# Substitutions in a nanobody designed against a Pseudomonadaceae flagellar protein

The target was a flagellar protein from Pseudomonadaceae.

Target sequence: MSAGLLLGLSLAPPASAVGGQGAPGSWQAHVPGPRLAVPGRERASVPLQPPDLARERRLAEVRWRFALAPSAQVRAWLCHPQRCIELPRNRGRSAALAGLDAGQPLWFRFRLAPRAEPQPVGAIELIVEYR

Starting nanobody, numbered sequentially along the chain: EVQLVESGGGLVQPGGSLRLSCAASGFTFSNYIMSWVRQAPGKGLEWVAVIMINGDSTDYVDSVKGRFTISRDNAKKSLYLQMNSLRAEDTAVYYCARNRIPFTWDYESNIDVRGQGTLVTVSS

Backbone model:
Amino acid sequence: MSAGLLLGLSLAPPASAVGGQGAPGSWQAHVPGPRLAVPGRERASVPLQPPDLARERRLAEVRWRFALAPSAQVRAWLCHPQRCIELPRNRGRSAALAGLDAGQPLWFRFRLAPRAEPQPVGAIELIVEYR
Amino acid sequence: EVQLVESGGGLVQPGGSLRLSCAASGFTFSNYIMSWVRQAPGKGLEWVAVIMINGDSTDYVDSVKGRFTISRDNAKKSLYLQMNSLRAEDTAVYYCARNRIPFTWDYESNIDVRGQGTLVTVSS
């Protein structure tokens, strides 16, 4: 291990979370939100891993919730390796990822607006339906 | 062994255009989200653009939106960056990069492999 200063100071990869089994044909995750300290800088959630039962199935609808301060100026996205969709509100539902591989991880991205003050993103809840 | 080899850099006047290419080998290119990052003299790495595995979704740092276009050809295992309306502040070494999940514009946590880079100099 010691002689391995190959690429210098690479940071450890972020942790991931495995989604819990929900109702049949669904799974859910509850993970911490990031703190957004620098305007324009993106922060991501940990990757949310689907359970094995979702492998080779297709996404249907997703539902999300995360808390923001009442006047928060935060843009958010939910990403699949094939597509990210912008989330217009801090809670909602969408079928815009429908048909994509349900066996792939999902994650959230957040970006603080240019002149916004630092703020946390509250705990993230995600429910994923697949078929 | 995983390799990413960039090409297409050079000296160009402000307002000019360049197209960067990146040839990938040693891994299943179509399974990975890819990025371009750059390092200007005396600065840290900056995310420039990212493209999803099918090419359907892209994103850019605000300073290059409308001027740069990222694309990929999974059959040729190649990543591209078309840079138009170049400015002096675009001067940097540009790197092709393979992403970890999750990706963000923040370089420090997202890249697991990058190439040697190709120098772009925008100067009168």

All structures and effects reported here came from computational prediction of the interface, not from measurement.

## Mutant 1

The first mutant combined M to Q at position 52 with T to Y at position 104. In the starting nanobody, M52 in CDR2 lay against target Q82 and C84, and T104 in CDR3 against target E42, R43 and A44.

This mutant was expected to be a weaker binder, and the starting design remained the parent. No reliable pose emerged. Tyrosine may have crowded the target strand, but the substitutions were not tested separately.

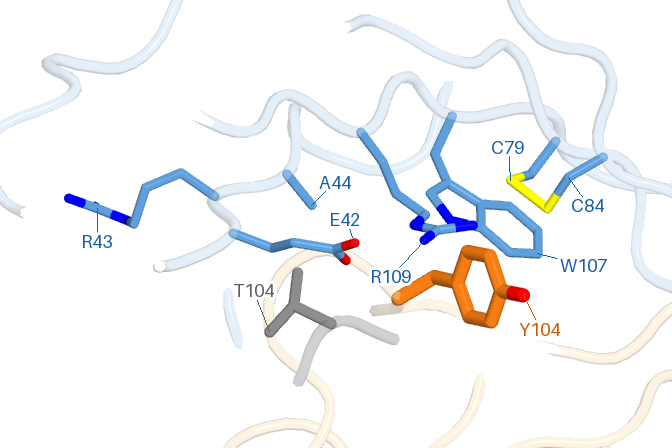
T to Y at position 104 near target E42, R43 and A44, with the old side chain gray, the new one orange and target residues blue. The close-ups each come from a single predicted structure, whose polar contacts are dashed; the text follows the consensus of the predictions, so the two can differ.

## Mutant 2

W to F at position 105 was paired with E to D at position 108. Binder W105 touched and hydrogen-bonded to target E42, while E108 had no consistent partner.

The pair was expected to give a stronger binder and was carried forward. F105 made a backbone hydrogen bond with target E42, and D108 formed a salt bridge with target R41. The new charge pair, the smaller ring or both could have accounted for the gain.

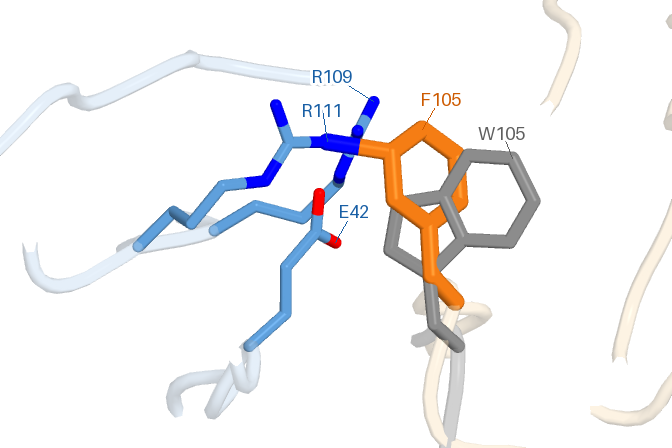
W to F at position 105, with target E42, R109 and R111.

## Mutant 3

A single substitution, D to Y at position 59, replaced a CDR2 residue that formed a salt bridge with target R109.

A much weaker binder was expected, and D59 was retained. The mutant could not be placed with confidence. The likely cause was the loss of a negative charge beside the arginine, possibly compounded by the bulk of the ring.

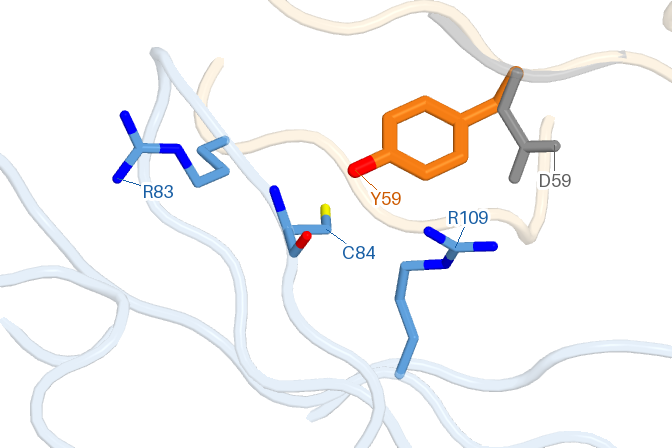
D to Y at position 59, with target R83, C84 and R109.

## Mutant 4

This mutant carried I to Q at position 101 and F to L at position 103. Binder I101 rested on target P105 and W107. Binder F103 touched target C84, W107 and R109 and made a backbone hydrogen bond with that tryptophan.

It was expected to be a far weaker binder than the parent and was dropped. Its pose was uncertain. A polar amide plausibly suited the proline and tryptophan surface poorly, although leucine may also have contributed.

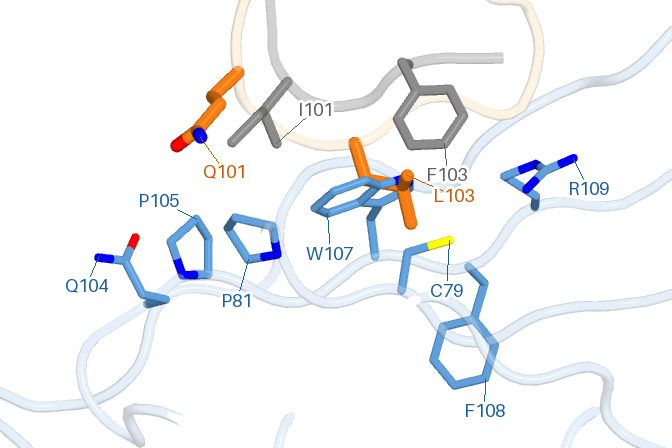
I to Q at position 101 and F to L at position 103, with target P105, W107 and R109.

## Mutant 5

I to R at position 33 accompanied D to L at position 108. I33, in CDR1, contacted target P81 and W107, while D108 paired with target R41.

The parent stood, as the mutant was expected to be a much weaker binder. No dependable pose was found. Placing a charge against nonpolar rings and removing a salt bridge were both possible causes.

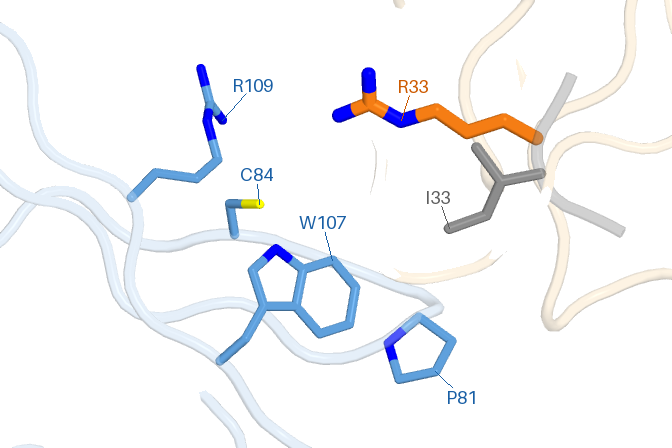
I to R at position 33, with target P81, C84, W107 and R109.

## Mutant 6

The substitutions were M to W at position 52 and D to E at position 108, the latter a return to the starting residue. Binder M52 lay against target P81 and Q82, and D108 formed the salt bridge with target R41.

The result was expected to be a weaker binder and was not kept. Its contacts could not be assigned. A rigid indole may have fitted the target loop less well than flexible methionine, or the longer acid may have missed its partner.

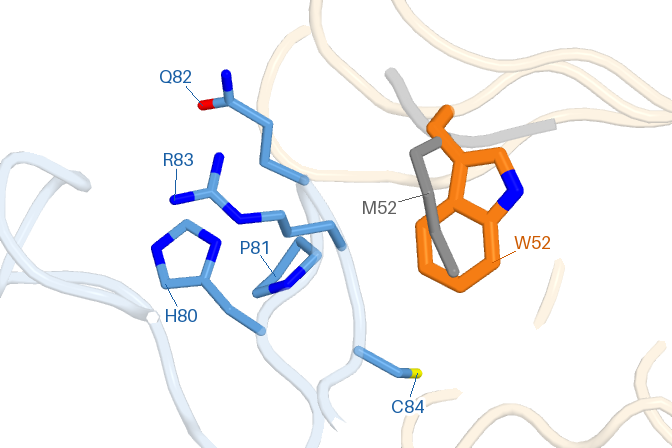
M to W at position 52, with target P81, Q82 and R83.

## Mutant 7

F to H at position 105 was combined with D to F at position 106. Binder F105 had a backbone hydrogen bond with target E42, and D106 formed salt bridges with target R41 and R43.

This mutant was expected to be a stronger binder and became the parent. H105 kept the backbone bond, lay against target E42 and R109, and hydrogen-bonded to target R111. F106 rested on target E42, and binder M52 gained contact with target R83. The polar histidine ring may have outweighed the lost salt bridges, though this comparison did not isolate it.

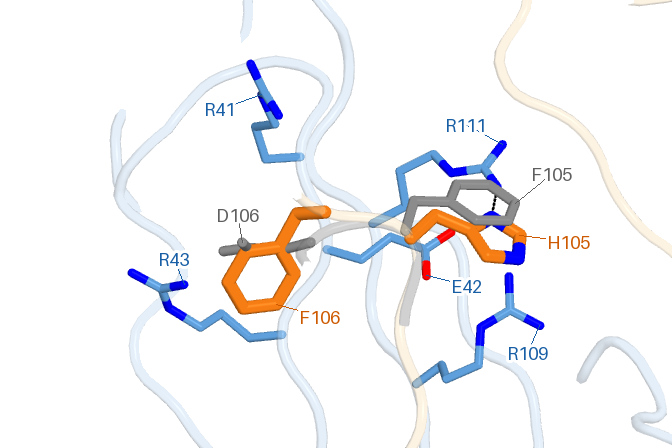
F to H at position 105 and D to F at position 106, with target R41, E42, R43, R109 and R111.

## Mutant 8

F to V at position 103 was introduced with H to F at position 105. In the parent, F103 made a backbone hydrogen bond with target W107, and H105 engaged target E42, R109 and R111.

Binding was expected to be about unchanged, and the parent was retained. V103 preserved the backbone bond and touched target W107. F105 kept the backbone bond with target E42 and the contact with R109 but lacked the bond to R111, and binder M52 lost contact with target R83. Neither a ring at 103 nor the bond to R111 appeared essential, although opposing effects could have cancelled.

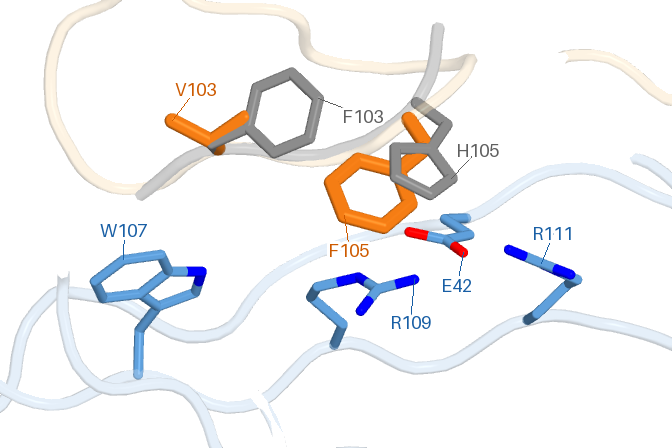
F to V at position 103 and H to F at position 105, with target E42, W107, R109 and R111.

## Mutant 9

This mutant joined I to L at position 53 with H to W at position 105. Binder I53 sat against target P81 and Q82, with a hydrogen bond between its backbone and that of P81. Binder H105 contacted target E42, R109 and R111.

It was expected to be a far weaker binder and was discarded. The nanobody shifted, leaving L53 only grazing target P81 and W105 without a stable partner. Binder M52 and F106 also lost contacts. Altered branching at 53 or added bulk at 105 may have displaced the loops.

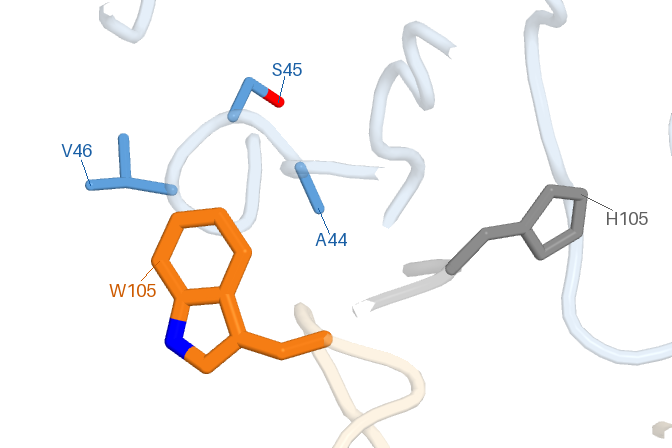
H to W at position 105, with target A44, S45 and V46.

## Mutant 10

I to V at position 53 was paired with F to V at position 103. Binder I53 contacted target P81 and Q82, and F103 made the backbone bond with target W107.

A much weaker binder was expected, so neither substitution was adopted. The pose was unresolved. Because V103 had been tolerated in mutant 8, shortening I53 was the likelier cause, although position 105 also differed between those mutants.

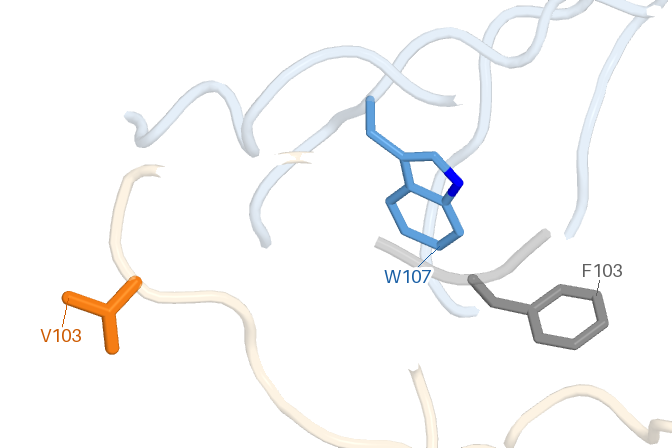
F to V at position 103, with target W107.

## Mutant 11

I to M at position 53 came with F to R at position 106. The parent's I53 lay on target P81 and Q82, and its F106 on target E42.

The combination was expected to be a far weaker binder and was set aside. It had no trustworthy pose. Arginine may have been repelled by target R41 and R43, and unbranched methionine may not have reproduced the fit of isoleucine.

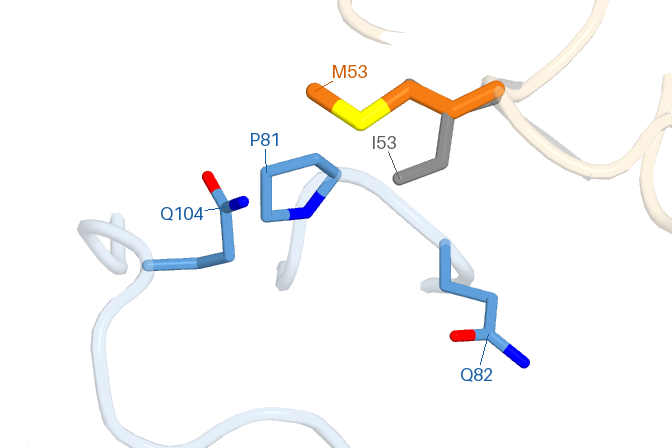
I to M at position 53, with target P81, Q82 and Q104.

## Mutant 12

N to D at position 54 was tested alone. Binder N54, in CDR2, touched target Q82.

This mutant was expected to be a much weaker binder, and N54 stayed. No reliable contacts were available to explain the size of the effect. Since the side chains are similar in shape, the added charge or the loss of the amide's hydrogen-bond donor probably mattered.

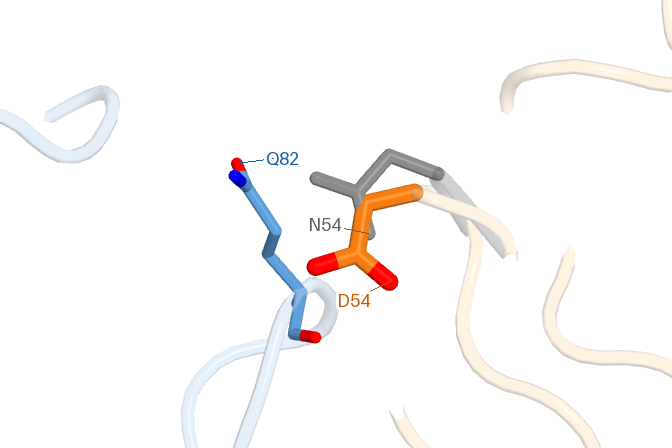
N to D at position 54, with target Q82.

## Mutant 13

F to E at position 106 was the only substitution. In the parent, F106 rested against target E42.

The mutant was expected to be a stronger binder and replaced the parent. E106 lay along target R41 and E42, forming a salt bridge with R41 and a hydrogen bond to the E42 backbone, while binder T104 lost contact with target R43. Glutamate probably suited this site because it complemented the arginine and was long enough to reach the strand's backbone.

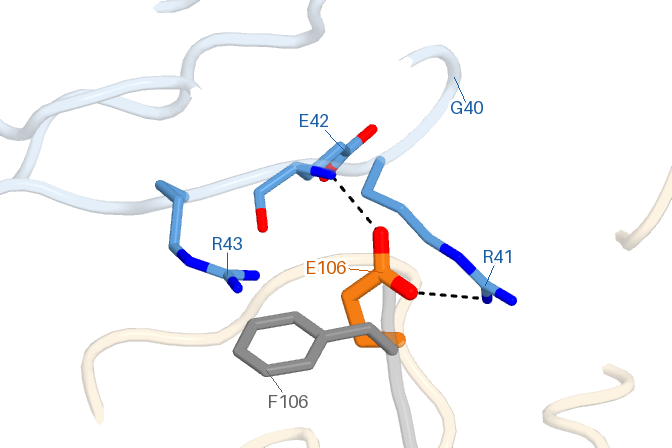
F to E at position 106, with target G40, R41, E42 and R43.

## Mutant 14

M to H at position 52 was combined with I to Y at position 53. Binder M52 touched target P81, Q82 and R83, while I53 touched target P81 and Q82 and bonded to the P81 backbone.

Compared with the parent, a far weaker binder was expected, and the mutant was dropped. Its placement was uncertain. The aromatic rings may have prevented the close approach needed for the backbone bond.

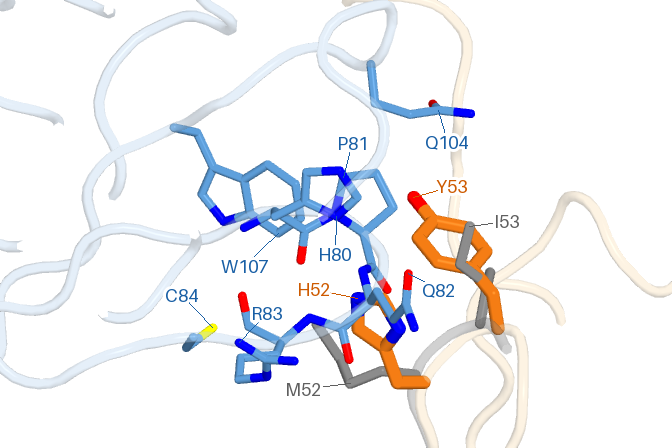
M to H at position 52 and I to Y at position 53, with target P81, Q82 and R83.

## Mutant 15

I to F at position 101 accompanied H to W at position 105. Binder I101 sat against target P47, P105 and W107, and binder H105 engaged target E42, R109 and R111.

The mutant was expected to be a much weaker binder and was not kept. It gave no well-defined pose. Both side chains grew, so crowding at either site was a plausible cause.

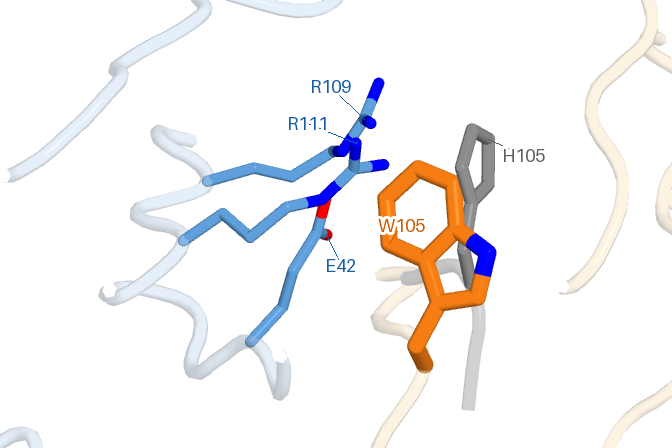
H to W at position 105, with target E42, R109 and R111.

## Final design and target preferences

The best design was mutant 13, which was expected to be a far stronger binder than the starting nanobody and had a confidently predicted interface. Its net substitutions, all in CDR3, were W to H at position 105, D to E at position 106 and E to D at position 108.

Final sequence: EVQLVESGGGLVQPGGSLRLSCAASGFTFSNYIMSWVRQAPGKGLEWVAVIMINGDSTDYVDSVKGRFTISRDNAKKSLYLQMNSLRAEDTAVYYCARNRIPFTHEYDSNIDVRGQGTLVTVSS

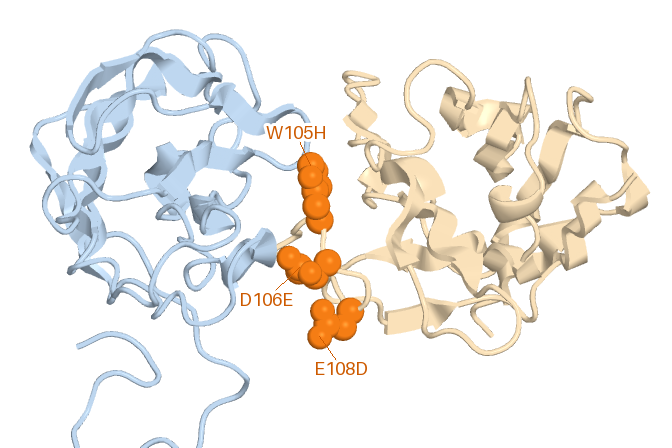
The final complex, with the target pale blue, the binder pale orange and side chains differing from the start as orange spheres.

Against the target's P81 and Q82 loop, the predictions favored flexible M52, branched I53 and neutral N54 in the binder. Around target W107 and the nearby prolines, they favored nonpolar I33 and I101, alongside the unvaried P102. Binder position 103 supplied a backbone hydrogen bond with either phenylalanine or valine.

At the charged strands bearing target R41, E42, R109 and R111, the favored binder had a small threonine at 104, histidine or possibly phenylalanine at 105, and glutamate at 106, the only gain isolated by a single substitution. The predictions also supported keeping binder D59 and, less directly, D108, although neither showed a steady contact in the final interface.

The clearest substitutions to avoid were aspartate at 54 and tyrosine at 59. Paired substitutions also argued, less conclusively, against replacing M52, I53 or I101, against arginine at 33 or 106, and against tyrosine at 104 or tryptophan at 105.